# Mutational analysis of a minibinder against a Chloroflexota thioesterase domain-containing protein

The binder covers a small, mostly helical patch on a thioesterase domain-containing protein from a Chloroflexota bacterium. On this surface a valine and a leucine lie next to an asparagine and a glutamate, and a second glutamate joins them from much later in the chain. The binder is a 63-residue protein with three helices.

Target sequence: MGAPFSFYKDIVKPEWIDYNGHMSEAYYVLTFGFATEAFLNHIGAGENYRVLTGRSIYTVEAHINYLREVKEGAKLNFVTHILNFDSRRIHLFHTMYTDSNDQAIATTELMELHVDEQPRVSNMPEEILRKVREVFENHRELEIPSNVGRRINIGR

Starting binder sequence: MIEKISISKEEIEGFAEIAGKLKKKSKKGDKEAYHKAMDLMNALQEILPPESFREFLRVLRNL

All structures and effects described here are computational predictions, and none has been tested experimentally.

In the starting design, helix 2 of the binder supplies most of the interface. Its Y34, A37, M38 and M41 gather around target L52, its N42 and Q45 hydrogen-bond to target N48, and its H35 hydrogen-bonds to target E127. From helix 1, K23 reaches the backbone of target V51. From helix 3, L57, L60 and R61 rest against that valine, and R61 forms a salt bridge with target E47.

Each variant is made from the running best, initially the starting design, and is compared with it. All mutations are in the binder.

## N42D

N42D is predicted to be affinity-neutral. In helix 2, N42 hydrogen-bonds to target N48, whereas the aspartate only grazes that residue. Elsewhere, binder H35 loses its hydrogen bond to target E127, while binder Y34 gains contact with that glutamate and binder M38 with target G44. The gains may offset the losses, or the lost bonds may contribute little. The starting design remains the running best.

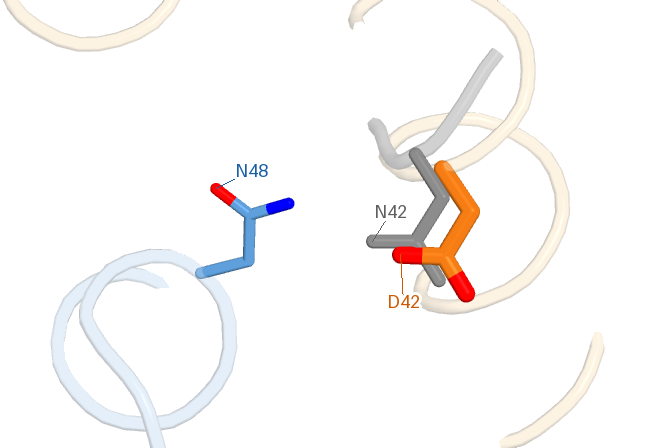
Close-up of N42D, with the old side chain in gray, the new one in orange and target N48 in blue. Only one of the repeated predictions is pictured each time, with dashes for its possible hydrogen bonds; the text goes by what most predictions agree on, which may be fewer bonds.

## E10K

Versus the running best, the E10K variant is predicted to be the stronger binder. Position 10 lies in helix 1, and neither glutamate nor lysine makes a persistent contact with the target, so the contacts do not explain the gain. One possibility is that reversing the charge suits the target's acidic residues at long range. E10K is carried forward.

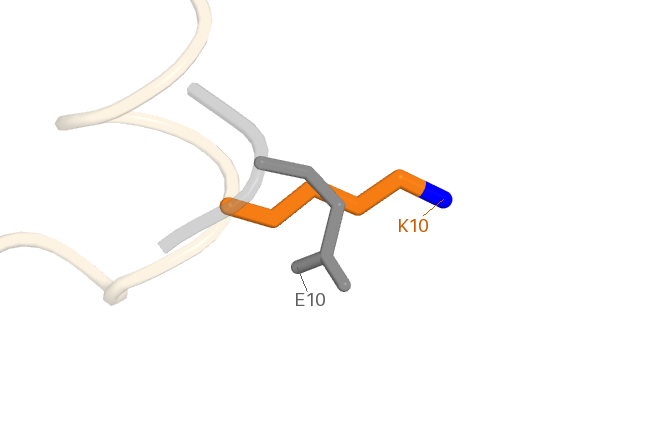
Close-up of E10K, with no target residue near enough to be drawn.

## R61K

The R61K variant is modelled as neutral for binding. In the running best, R61 of helix 3 forms a salt bridge with target E47. Lysine preserves this pairing and also lies against target V51, which suggests that either long, positively charged side chain can serve here. The mutation is not retained.

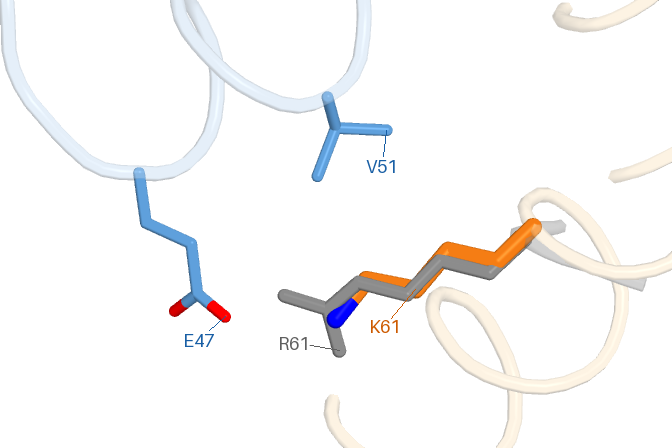
Close-up of R61K with target E47 and V51.

## K23L

K23L, when compared with the running best, produces looser predicted binding. The helix 1 lysine hydrogen-bonds to the backbone of target V51 and lies against target L52. Leucine keeps the L52 contact but has no side-chain donor for the hydrogen bond, and binder L60 also loses contact with target V51. The penalty may reflect this combined loosening around the valine. K23 is kept.

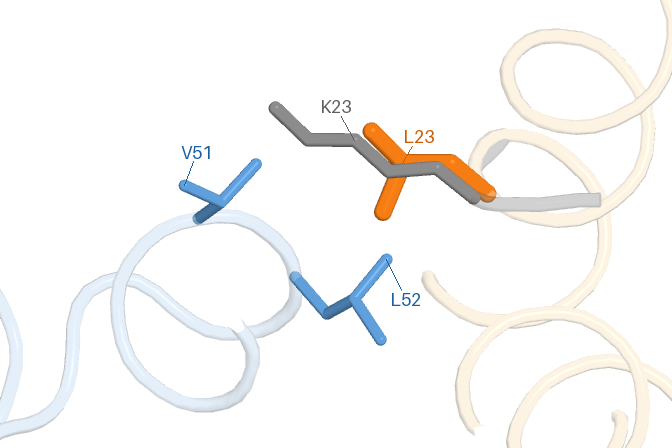
Close-up of K23L with target V51 and L52.

## D30S

The computed effect of D30S on binding is essentially null. The residue sits in a binder loop and has no lasting contact with the target as either aspartate or serine. Removing a negative charge brings no evident benefit here, so the earlier gain from E10K may involve more than net charge. The running best is unchanged.

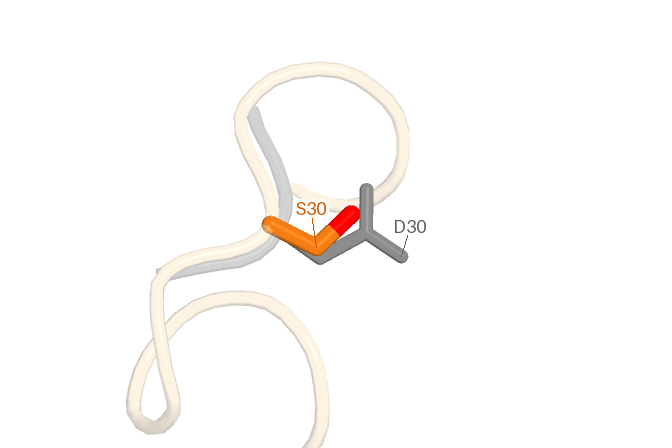
Close-up of D30S, with no target residue within drawing range.

## Y34F+R61D

The prediction for Y34F+R61D is greatly reduced binding. Before the change, Y34 in helix 2 contacts target L52, and R61 in helix 3 pairs with target E47. The variant cannot be placed reliably on the target, so its contacts are unknown.

Phenylalanine removes only the tyrosine hydroxyl, whereas aspartate puts a negative charge where a positive one faced the target glutamate. Repulsion is therefore a plausible cause, but neither mutation is tested alone. Both are discarded.

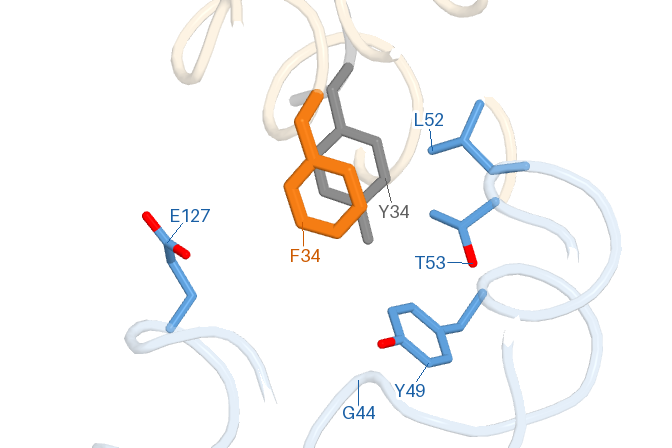
Close-up of Y34F with target G44, Y49, L52, T53 and E127.

## R61L

R61L is expected to leave affinity about the same. Leucine gives up the salt bridge to target E47 and instead sits against target V51. The salt bridge thus appears dispensable, at least when a nonpolar contact takes its place. If position 61 contributes to the Y34F+R61D result, the likelier reason is the arrival of aspartate rather than the loss of arginine. The running best keeps R61.

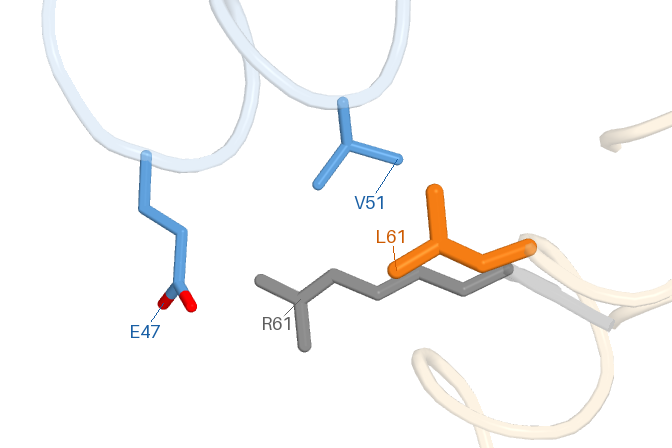
Close-up of R61L with target E47 and V51.

## Q45E

Against the running best, the Q45E variant is modelled as the weaker binder. Both glutamine and glutamate at this helix 2 position hydrogen-bond to target N48. Binder F53 gains contact with that asparagine, and binder H35 loses its hydrogen bond to target E127.

The H35 bond also disappears in the neutral N42D variant, so these contacts offer no clear explanation. The cost may come from partly burying a carboxylate near a patch that already carries target E47. Q45 is kept.

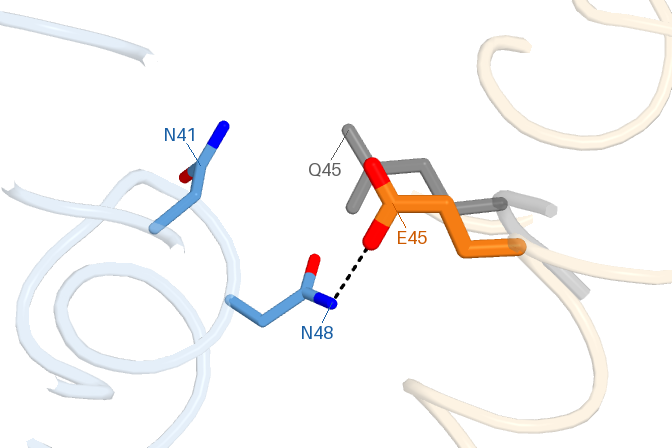
Close-up of Q45E with target N41 and N48.

## N42H+F53H

The N42H+F53H variant is computed to destabilize binding. Histidine at position 42 in helix 2 replaces the hydrogen bond to target N48 with a glancing contact. Position 53 in helix 3 only brushes the same asparagine, before and after mutation. Binder M38 also loses contact with target Y49, and binder R54 loses a salt bridge that it makes with target E47 in the running best. The penalty cannot be assigned to either histidine, and neither is retained from this variant.

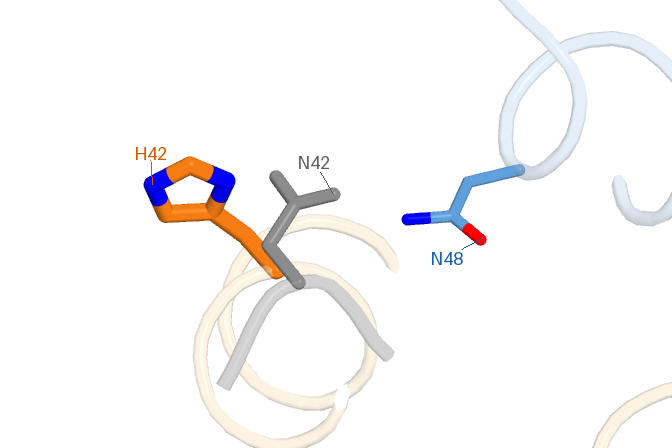
Close-up of N42H with target N48.

## K23I+L57F

K23I+L57F produces much looser predicted binding than the running best. The original residues approach target V51 from different helices: K23 bonds to its backbone and touches target L52, while L57 lies against target E47 and V51. No dependable bound arrangement emerges for the variant. Isoleucine cannot supply the hydrogen bond, and phenylalanine may be too bulky for the leucine's place, but their effects cannot be separated. The pair is dropped.

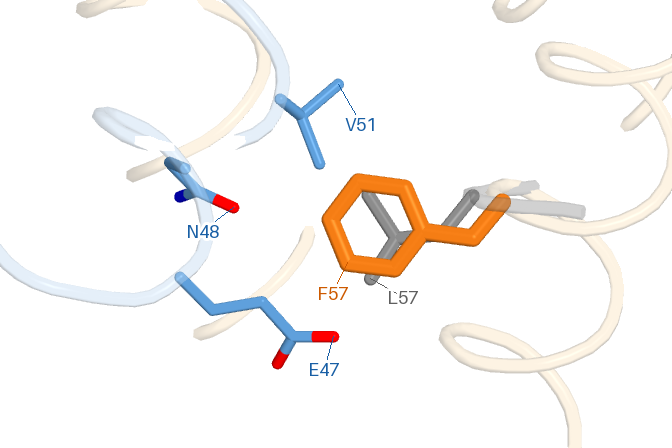
Close-up of L57F with target E47, N48 and V51.

## K27E

K27E has no appreciable predicted effect on binding. This helix 1 lysine makes only marginal contact with target L52 and T53, and glutamate skims L52 alone. Binder K23 loses its hydrogen bond to the backbone of target V51 without an evident penalty, which suggests that the K23L result involves more than that bond. The running best stays as it is.

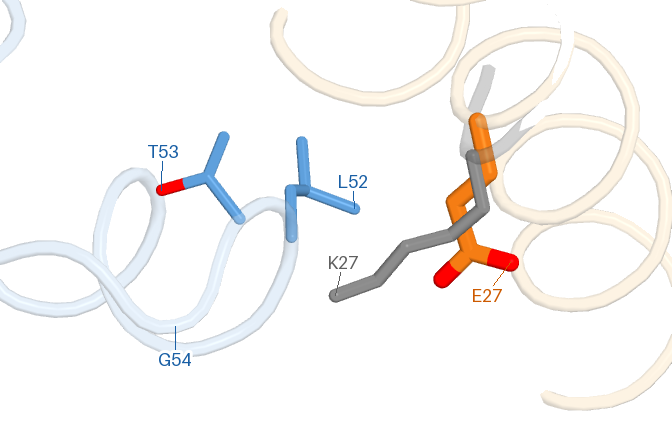
Close-up of K27E with target L52, T53 and G54.

## M41F

The modelled verdict on M41F is sharply reduced binding. M41 of helix 2 sits at the center of the interface, touching target N48, V51 and L52. With phenylalanine, the binder has no well-defined position on the target. Both side chains are hydrophobic, so shape is the probable cause: flexible, unbranched methionine may fit a space that excludes a rigid ring. M41 is kept.

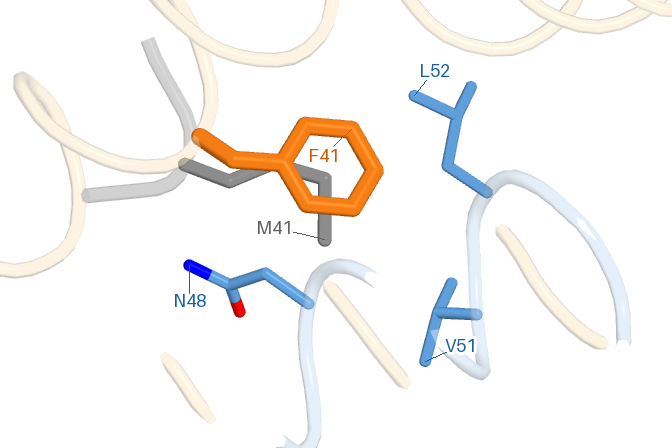
Close-up of M41F with target N48, V51 and L52.

## S26V

S26V is predicted to be affinity-enhancing. Serine at this helix 1 position has no sustained target contact, whereas valine nestles against target L52. Binder Y34 gains contact with target Y49 and E127, and binder F53 with target N48, although binder R54 loses its salt bridge to target E47. The valine plausibly extends the nonpolar enclosure of the target leucine. S26V is carried forward alongside E10K.

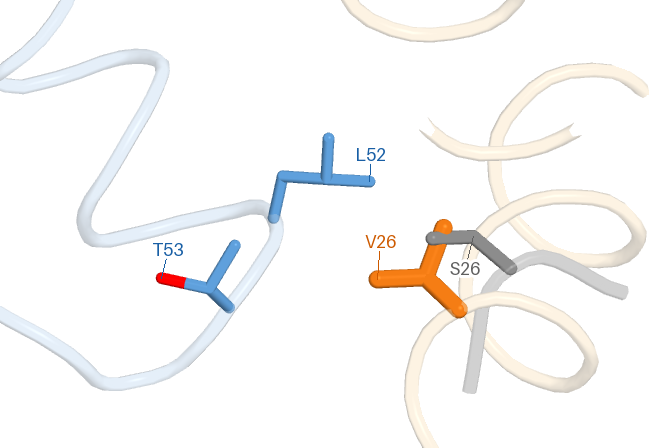
Close-up of S26V with target L52 and T53.

## M41Y+F53M

Versus the running best, M41Y+F53M is expected to be a far weaker binder. Beforehand, binder M41 contacts target N48, V51 and L52, and binder F53 leans on target N48. The variant's placement is too uncertain for new contacts to be assigned. The resemblance to M41F suggests that an aromatic ring again fits poorly at position 41, although F53M may contribute. Neither mutation is retained.

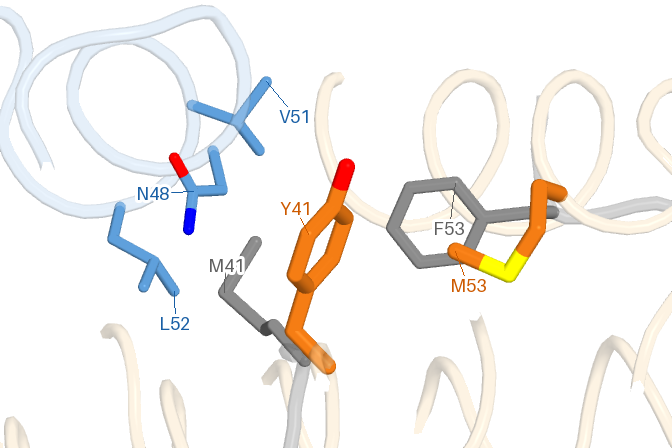
Close-up of M41Y+F53M with target N48, V51 and L52.

## F53H+R54Q

The F53H+R54Q variant is computed to stabilize binding. In helix 3, H53 hydrogen-bonds to target N48, which phenylalanine merely rested against. Q54 hydrogen-bonds to target E47, whereas R54 has no stable target contact in the running best. Binder M38 also gains contact with target G44, and binder M41 adds a backbone hydrogen bond to target N48.

The new side chains appear to complement the polar side of the patch. F53H forms no such bond in the earlier N42H+F53H variant, so its role may depend on context, and neither mutation can be credited alone. Both are carried forward.

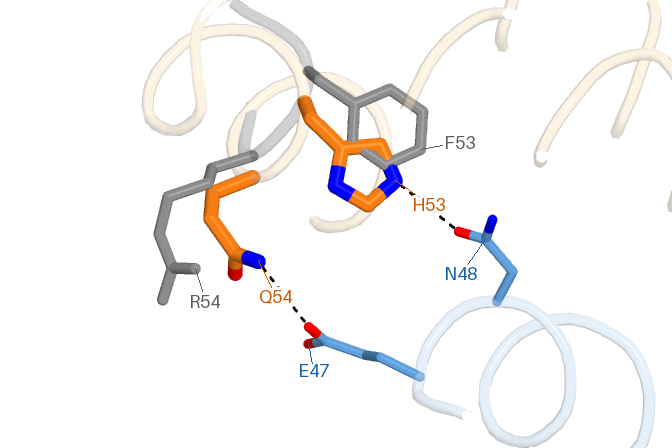
Close-up of F53H+R54Q with target E47 and N48.

## H35T

H35T, when compared with the running best, gives roughly equivalent predicted binding. H35 in helix 2 lies against target E127, while the shorter threonine makes no consistent target contact. This interaction probably adds little, in keeping with the tolerated loss of the H35 hydrogen bond in the N42D variant. H35T is not retained.

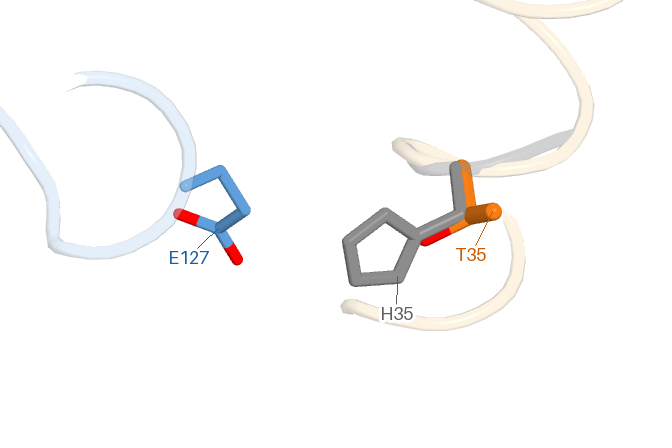
Close-up of H35T with target E127.

## E10K+S26V+F53H+R54Q

The overall best design carries E10K+S26V+F53H+R54Q. It is predicted to bind far better than the starting design, and its interface is modelled with confidence.

Final binder sequence: MIEKISISKKEIEGFAEIAGKLKKKVKKGDKEAYHKAMDLMNALQEILPPESHQEFLRVLRNL

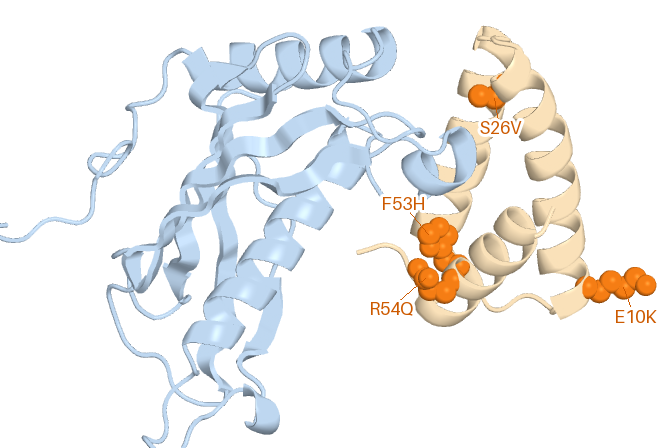
The whole final complex, with the target in pale blue, the binder in pale orange and the side chains that differ from the start as orange spheres.

## What this target wants from a binder

The predictions favor a close nonpolar fit around target V51 and L52. Binder Y34, A37, M38, M41, L57 and L60 provide it, and a small hydrophobic residue, valine, is preferred to serine at position 26. Flexible methionine is favored at position 41. Lysine, which offers both a hydrocarbon chain and a hydrogen-bond donor, is preferred to leucine at position 23.

Around target E47 and N48, the predictions favor neutral hydrogen-bonding side chains: binder Q45, the H53 and Q54 pair, and N42, where aspartate is also tolerated. Binder position 61 accepts arginine, lysine or leucine, and positions 27, 30 and 35 tolerate the substitutions tried. Away from the interface, lysine is favored over glutamate at binder position 10.

The predictions argue against an aromatic ring at binder position 41, leucine at 23 and glutamate at 45. They also disfavor N42H+F53H and, more strongly, Y34F+R61D and K23I+L57F. Those last two pairs suggest, without isolating the cause, that a binder should avoid an acid at position 61 facing target E47 and extra bulk at position 57 beside target V51.